# Mutating a nanobody against a Veillonella L7Ae family protein

The target is a ribosomal L7Ae/L30e/S12e/Gadd45 family protein from Veillonella.

Target sequence: MNEDKILNLLGLAQRAGKVISGDFIVEKAIKRKEPKLVLLAGDCAANNEKKYTQLAETHQIPFHSIANKEALGTAIGKEVRVVVAVLDDGFAKAILKEIDR

Starting nanobody, numbered sequentially along the chain: QVQLQESGGGLVQAGGSLRLSCAASGNVSPFSKMGWYRQAPGKERELVAGITGGGYAKYADSVKGRFTISRDNAKNTVYLQMNSLKPEDTAVYYCAVYRPGVLGRVENVKYWGQGTQVTVSS

Co-folded model of the target and the binder:
Amino acid sequence: MNEDKILNLLGLAQRAGKVISGDFIVEKAIKRKEPKLVLLAGDCAANNEKKYTQLAETHQIPFHSIANKEALGTAIGKEVRVVVAVLDDGFAKAILKEIDR
Amino acid sequence: QVQLQESGGGLVQAGGSLRLSCAASGNVSPFSKMGWYRQAPGKERELVAGITGGGYAKYADSVKGRFTISRDNAKNTVYLQMNSLKPEDTAVYYCAVYRPGVLGRVENVKYWGQGTQVTVSS
């Protein structure tokens, strides 16, 4: 896995308007089955990881932990972010491919 | 490539304990999800426990409270501590590494170990 490539792809997706972020916003989107991929910061609290793992399993949305809160926020031009979601299938597939690499 | 090497299986009396280990060699991300499956003769392979890179664990109902999954990311190793073993726990136990996706889905397993036999005698 190449984290720099993944974070660059996330930045491109954000600039294309295909990323949402933040705990409340992403949780609501997952319940509506809108995301194609959910990314969680690797340094988040265990209860956040449990929450999003359960949500992702319930709604059959791909989910992966990556990087850290600062790196996620920086990648999308925002403050520290615990969770981000990719709404576009093309970006999601490209990111998953880099994670699986 | 990733190669998985299980160890720690064997014969144990009911009520006993075993600790399984699975060492992964190759490029395993500290964020990769890992798990343990088991297959008894004539049955389908079933999830026993899964764990995320961050340590969130999930268990089959049949093993909750008796088995504990853990991982050591520095050693690329996942463990299964099996306590209060019962004859129905007898199976071949398989280590698994998942491709990115939903935890615990057998169709998302990217790499399997060869399996280690656990036999629990009454």

Every structure and change in binding described here is computed, and none is measured.

## Glutamate in place of Tyr56, histidine in place of Leu103

In the starting nanobody, the first parent, Tyr56 of CDR2 rests against the target's Glu49, Lys50 and Thr53, while Leu103 of CDR3 grazes target Thr53 and Glu57. Together, the mutations are predicted to make the nanobody bind worse. The mutant has no reliable pose, but trading an aromatic ring for a carboxylate near an acidic residue is a plausible cost.

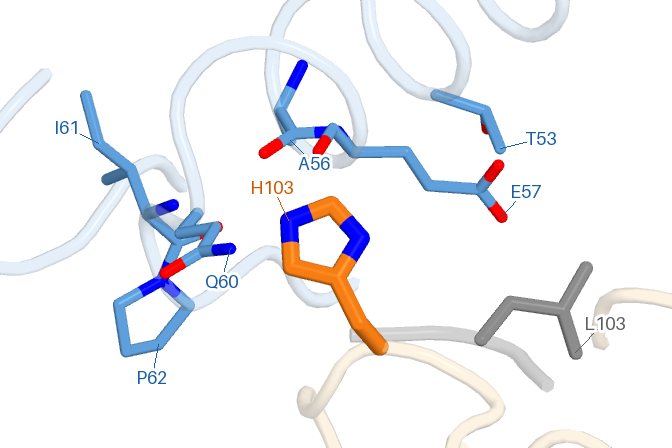
Histidine (orange) in place of Leu103 (gray), overlaid on the parent's pose, with target residues including Thr53, Glu57 and Gln60 in blue. The close-ups each come from a single predicted structure, whose polar contacts are dashed; the text counts only contacts that most of the models share.

## Tyrosine in place of Gly55, lysine in place of Pro100

The binder's Gly55 sits at the fringe of target Glu49, and Pro100 in CDR3 nestles against target His64, Leu96, Ile99 and Asp100. This pair appears to impair modelled binding. No dependable complex emerges. Lysine may suit that partly hydrophobic patch poorly, though the tyrosine could also be responsible.

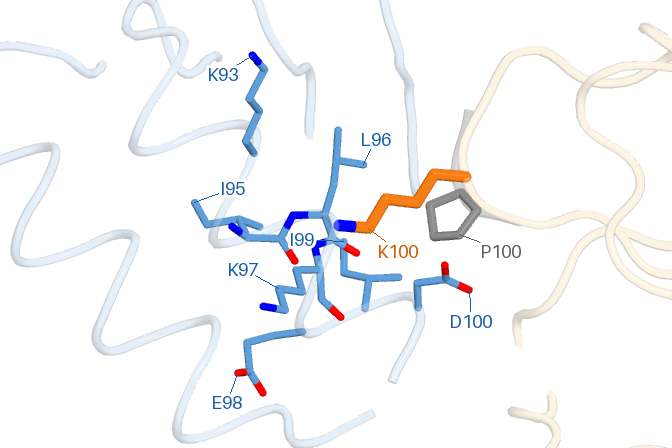
Lysine in place of Pro100, overlaid on the parent's pose near target Leu96, Ile99 and Asp100.

## Isoleucine in place of Gly55

Here the binder's Gly55, which only brushes target Glu49, changes alone. The mutant is predicted to perform worse than the parent. Its placement is uncertain. With so little contact to lose, the likelier problem is that this CDR2 turn depends on glycine's backbone freedom.

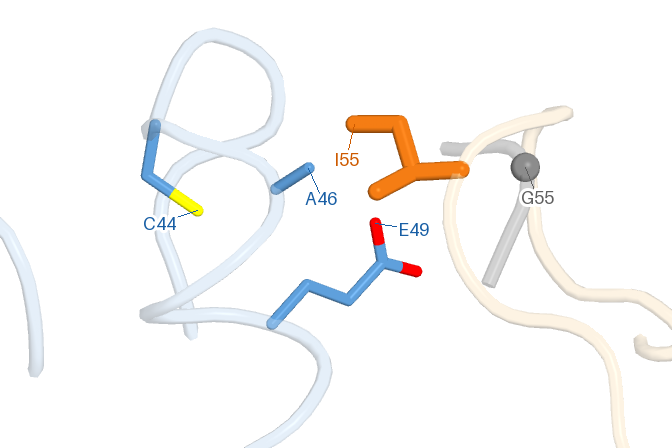
Isoleucine in place of Gly55, overlaid on the parent's pose near target Cys44, Ala46 and Glu49.

## Glutamate in place of Val102

Val102 in CDR3 leans on the target's Glu57 and Gln60. Glutamate here is expected to make the nanobody bind worse. Its contacts cannot be assigned, but repulsion from target Glu57 is a reasonable guess.

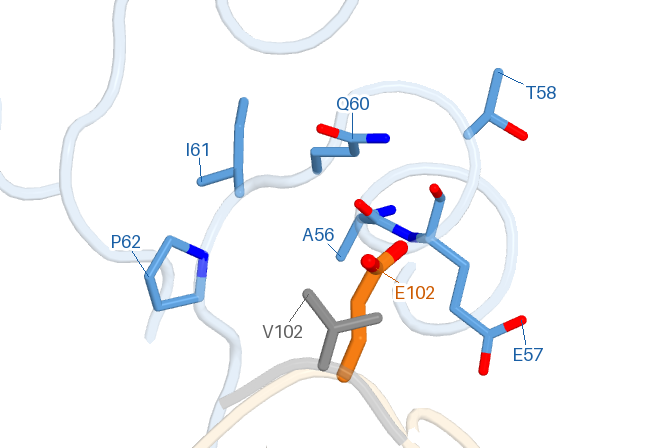
Glutamate in place of Val102, overlaid on the parent's pose near target Glu57 and Gln60.

## Asparagine in place of Arg99, phenylalanine in place of Pro100

The binder's Arg99 forms a salt bridge with target Asp100, and its neighbour Pro100 meets the patch around target His64 and Ile99. The mutations appear to weaken predicted binding. There is no trustworthy pose. Asparagine cannot supply the charge pair, and phenylalanine may be too large for proline's space.

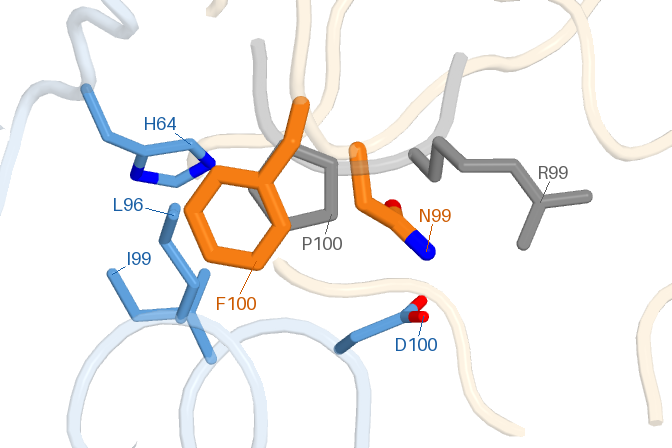
Asparagine and phenylalanine in place of Arg99 and Pro100, overlaid on the parent's pose near target His64, Leu96, Ile99 and Asp100.

## Isoleucine in place of Pro100

This mutation isolates the binder's Pro100, which touches target His64, Leu96, Ile99 and Asp100. In the calculation, the mutant falls short of the parent. It cannot be placed reliably. Hydrophobicity alone seems insufficient, perhaps because proline's ring also holds CDR3 in shape.

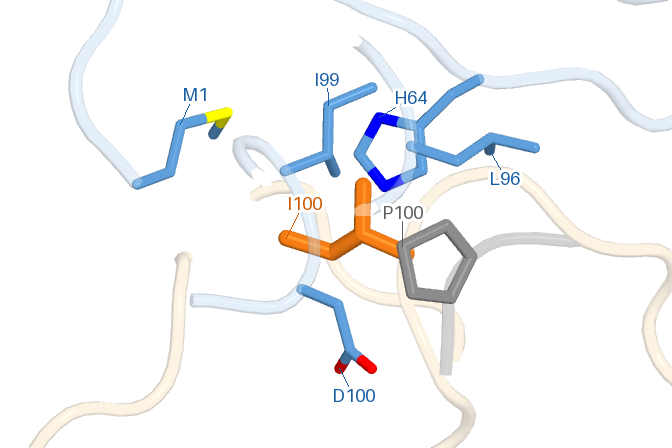
Isoleucine in place of Pro100, overlaid on the parent's pose near target His64, Leu96 and Ile99.

## Serine in place of Lys33

Lys33 in CDR1 lies against the target's Phe63 and hydrogen-bonds to its backbone. Serine makes the nanobody a poorer predicted binder. The pose is unresolved, but so short a side chain probably cannot reach that phenylalanine.

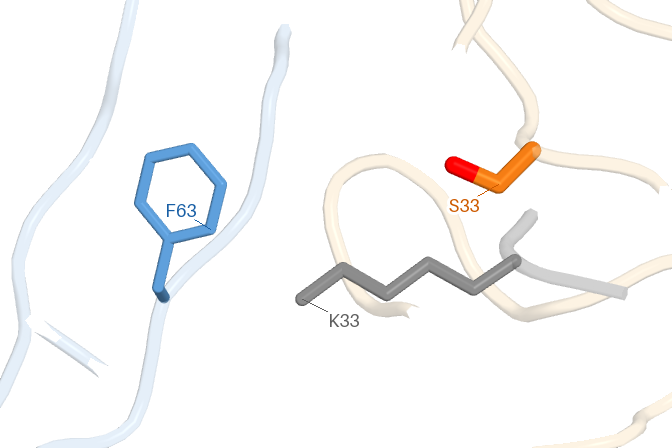
Serine in place of Lys33, with target Phe63.

## Isoleucine in place of Ser29

Ser29 in CDR1 makes only glancing contact with the target's Met1. Isoleucine appears to impair computed binding. No convincing pose results, and the parent's marginal contact does not explain the loss.

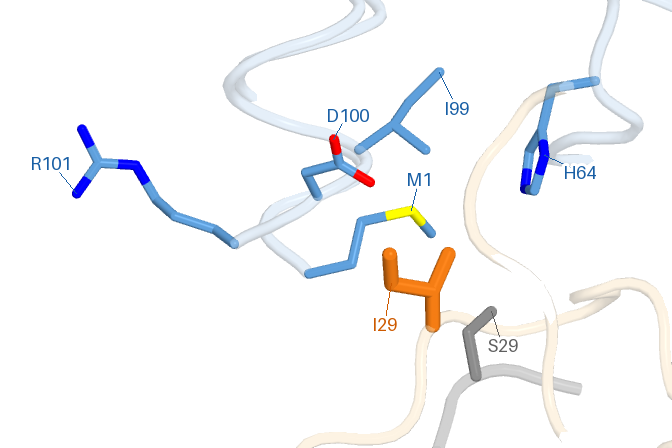
Isoleucine in place of Ser29, with target Met1, His64 and Asp100.

## Lysine in place of Gly101

Gly101 in CDR3 skims the target's Pro62 and Phe63. The lysine mutant is predicted to fare worse than the parent. Its position on the target is unclear. A side chain here may hinder the loop's approach to the target strand.

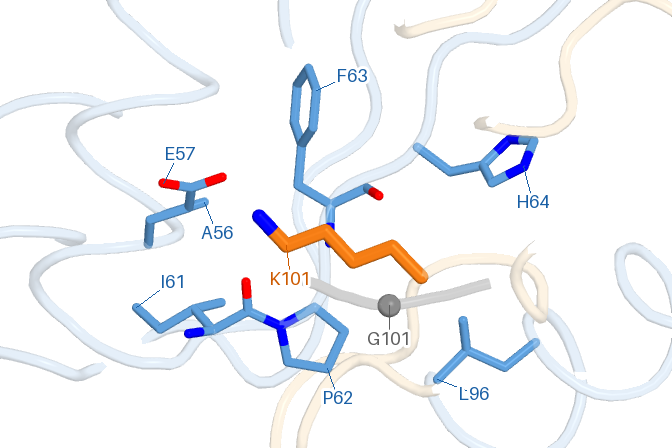
Lysine in place of Gly101, overlaid on the parent's pose near target Pro62, Phe63 and His64.

## Asparagine in place of Gly54, glutamine in place of Tyr56

In CDR2, Gly54 just reaches target Glu49, and Tyr56 covers Glu49, Lys50 and Thr53 on the target helix. The pair makes the nanobody bind worse in the prediction. No credible complex forms. Losing the ring's broad surface may matter, though its effect cannot be separated from the glycine change.

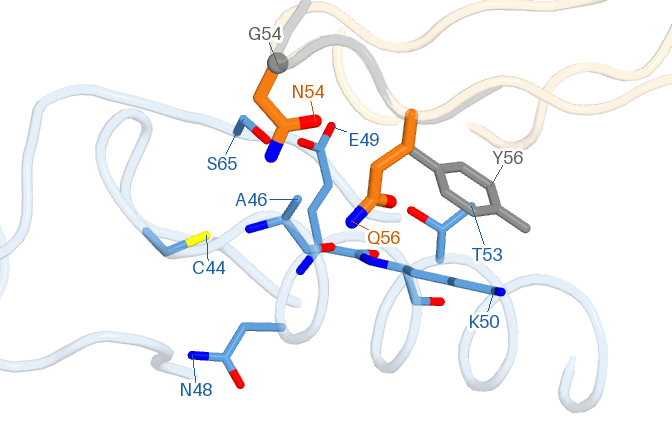
Asparagine and glutamine in place of Gly54 and Tyr56, overlaid on the parent's pose near target Glu49, Lys50 and Thr53.

## Leucine in place of Val102

The parent is still the starting nanobody, whose Val102 contacts target Glu57 and Gln60. Leucine appears to improve predicted binding greatly, and this mutant becomes the parent.

Leu102 keeps both contacts and extends to target Phe63. The backbone of the binder's Leu103 gains a hydrogen bond to target Glu57, while its Lys110 loses packing against target Asp100. Since glutamate fares poorly here, the benefit probably comes from extra reach that is also nonpolar.

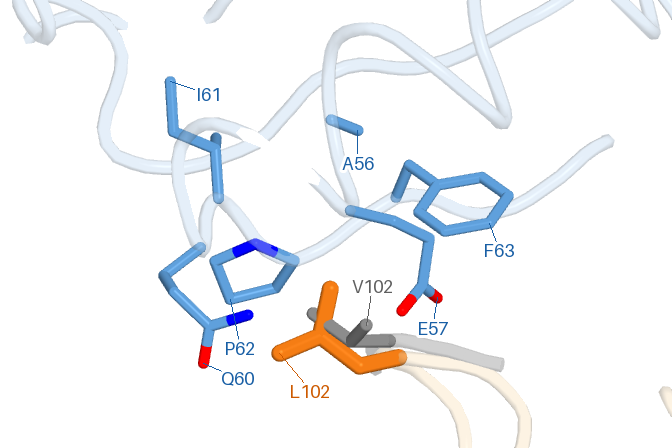
Leucine in place of Val102, with target Glu57, Gln60 and Phe63.

## Valine in place of Lys33, glutamine in place of Tyr56

In this parent, Lys33 still touches and hydrogen-bonds to target Phe63, and Tyr56 lies along target Lys50, Thr53 and Gln54. The mutant is predicted to perform far worse than the parent. It yields no reliable pose. Both side chains shrink, which may strip away packing, and both mutants with glutamine at 56 lose ground, though neither isolates it.

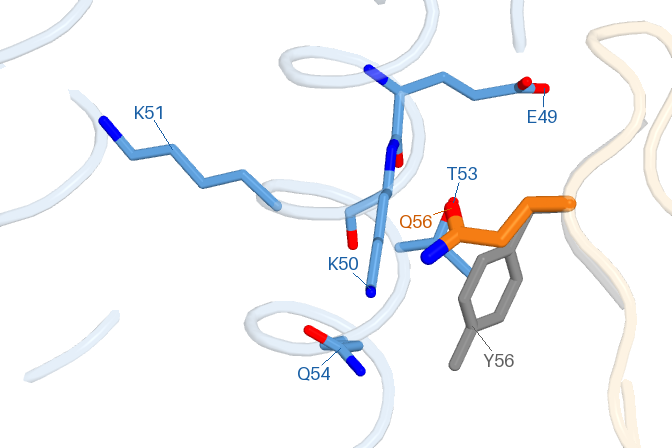
Glutamine in place of Tyr56, overlaid on the parent's pose near target Lys50, Thr53 and Gln54.

## Alanine in place of Pro100, leucine in place of Gly101

The binder's Pro100 now contacts target His64, Ile99 and Asp100, while its Gly101 lightly meets target Pro62 and Phe63. These mutations make expected binding much worse.

Ala100 retains target His64 and Ile99 and makes a backbone hydrogen bond to target Asp100. Leu101 settles against target Pro62, but Leu102 loses target Phe63. Replacing a rigid proline and a flexible glycine together may make the loop's bound shape harder to adopt.

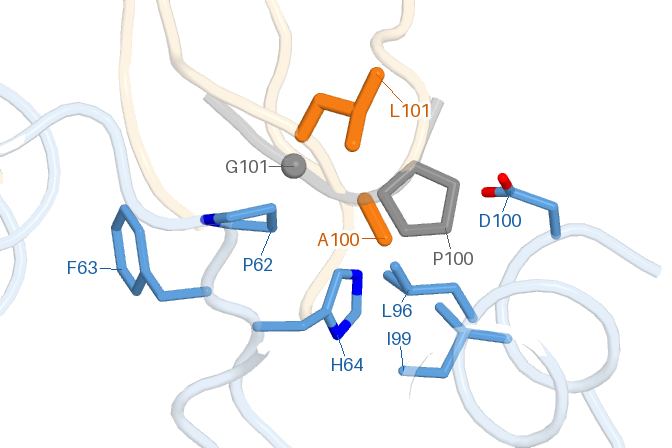
Alanine and leucine in place of Pro100 and Gly101, with target Pro62, His64, Ile99 and Asp100.

## Threonine in place of Gly101

The binder's Gly101, in faint contact with target Pro62 and Phe63, now changes alone. Threonine appears to impair modelled binding severely. It touches those residues just as faintly, and the binder's Pro100 even gains target Leu96, so contacts do not explain the drop. With lysine and leucine also in losing mutants, the loop may need a conformation that favors glycine.

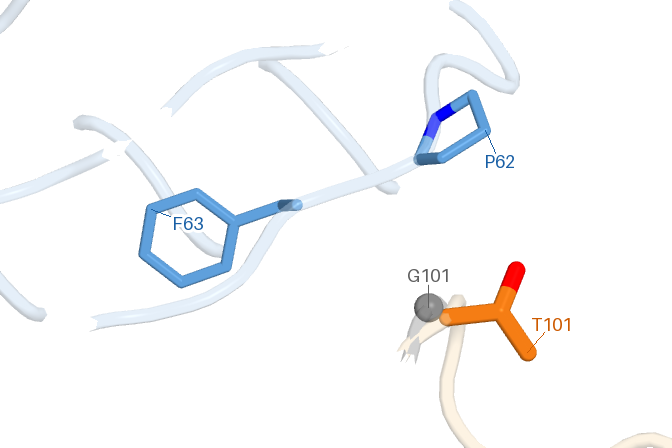
Threonine in place of Gly101, with target Pro62 and Phe63.

## Phenylalanine in place of Leu103

The parent's Leu103 hydrogen-bonds to target Glu57 through its backbone. The phenylalanine mutant is predicted to outperform the parent, and is carried forward with Leu102.

The new ring lies against target Glu57 and Phe63, the backbone bond is gone, and the binder's Leu102 gives up both of those residues. A broad aromatic face may cover this surface between helix and strand better than leucine does.

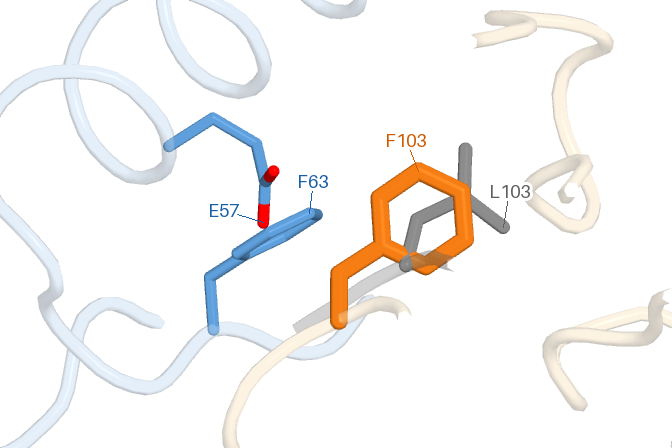
Phenylalanine in place of Leu103, with target Glu57 and Phe63.

## Arginine in place of Phe31

Phe31 in CDR1 sits against the target's Gly42, Ser65 and Ile66. Arginine is predicted to make the nanobody bind far worse.

Arg31 contacts target Met1 instead, and the interface shifts. The binder's Arg99 loses its salt bridge to target Asp100, and Pro100 leaves target His64. Its Ser29 gains target Asp100, and Tyr56 trades target Gln54 for Glu49 and Lys50. The phenyl ring probably anchors this edge in a way that a flexible, charged chain cannot.

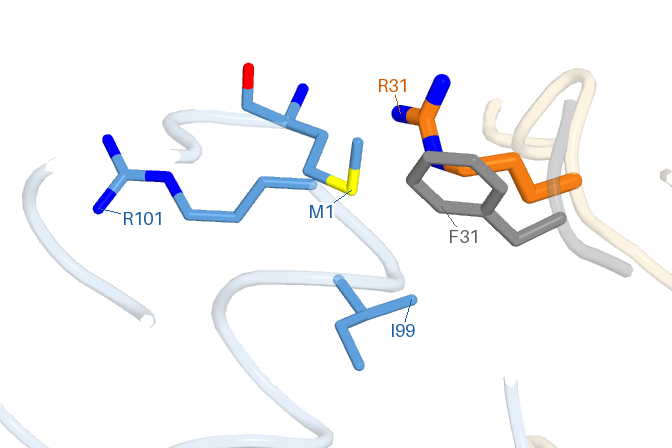
Arginine in place of Phe31, with the parent overlaid on the mutant's pose near target Met1, Ile99 and Arg101.

## Phenylalanine in place of Lys33, serine in place of Thr52

The binder's Lys33 and Thr52 both touch target Phe63. The lysine hydrogen-bonds to that residue's backbone, and the threonine to target Glu49. The pair appears to improve predicted binding, and both mutations are kept.

Phe33 gives up the hydrogen bond but contacts target Thr53 and Phe63. Ser52 keeps the bond to target Glu49 and also meets Thr53. Nearby, the Gly54 backbone bonds to target Glu49, while Tyr56 gains packing with target Lys50 and a hydrogen bond to target Glu57. Unlike serine or valine, a ring at 33 may be large enough to replace lysine's packing, and a smaller residue at 52 may let CDR2 settle closer. Neither mutation can be credited alone.

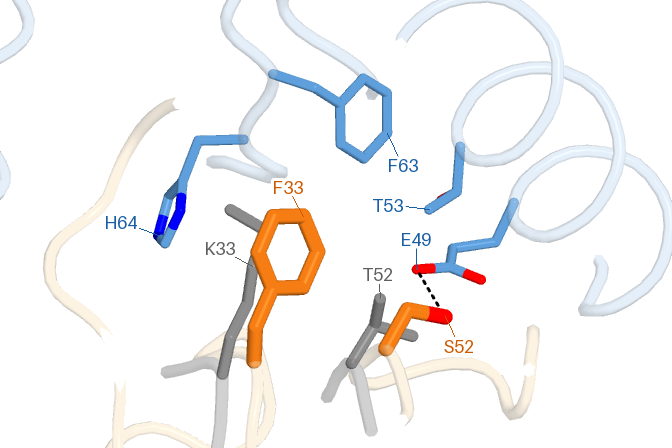
Phenylalanine and serine in place of Lys33 and Thr52, with target Glu49, Thr53 and Phe63.

## The nanobody with Phe33, Ser52, Leu102 and Phe103

This last mutant is the best overall, with a confidently modelled interface and far better predicted binding than the starting nanobody.

Final sequence: QVQLQESGGGLVQAGGSLRLSCAASGNVSPFSFMGWYRQAPGKERELVAGISGGGYAKYADSVKGRFTISRDNAKNTVYLQMNSLKPEDTAVYYCAVYRPGLFGRVENVKYWGQGTQVTVSS

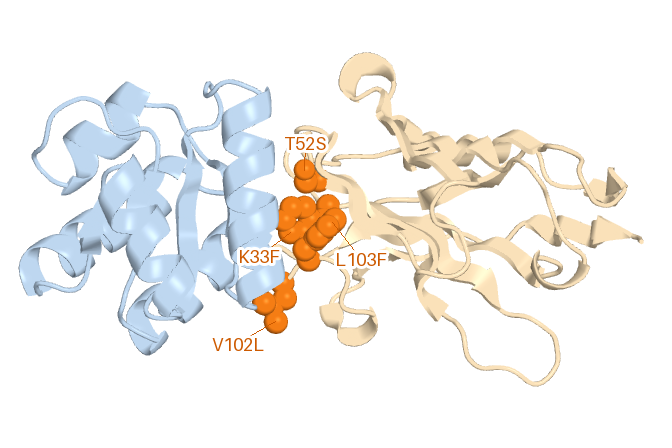
The final complex, with the target pale blue, the binder pale orange and the side chains of Phe33, Ser52, Leu102 and Phe103 as orange spheres.

## What this target wants from a binder

The predictions favor large nonpolar side chains between the target's helix at Thr53 and Glu57 and its strand at Phe63. In the final model, the binder's Phe33 spans target Thr53 and Phe63, Phe103 covers target Glu57, and Leu102 lies along target Gln60, Ile61 and Pro62. They also favor retaining two binder rings: Phe31 against target Gly42, His64 and Ser65, and Tyr56 along the helix.

Around this packing, the favored design gives the target's acidic residues polar partners. The binder's Ser52 and Gly54 hydrogen-bond to target Glu49, Lys58 pairs with target Glu57, and Arg99 and Lys110 pair with target Asp100. Its Arg105 also bonds to target Gln60. None of these positions is tested alone.

In the binder's loops, the predictions favor keeping Gly55, Pro100 and Gly101, the last of which ends up hydrogen-bonded, backbone to backbone, with target Phe63. They disfavor adding side chains to those glycines, even where contact looks sparse, as well as a small residue at 33, arginine at 31 and an acid at 102.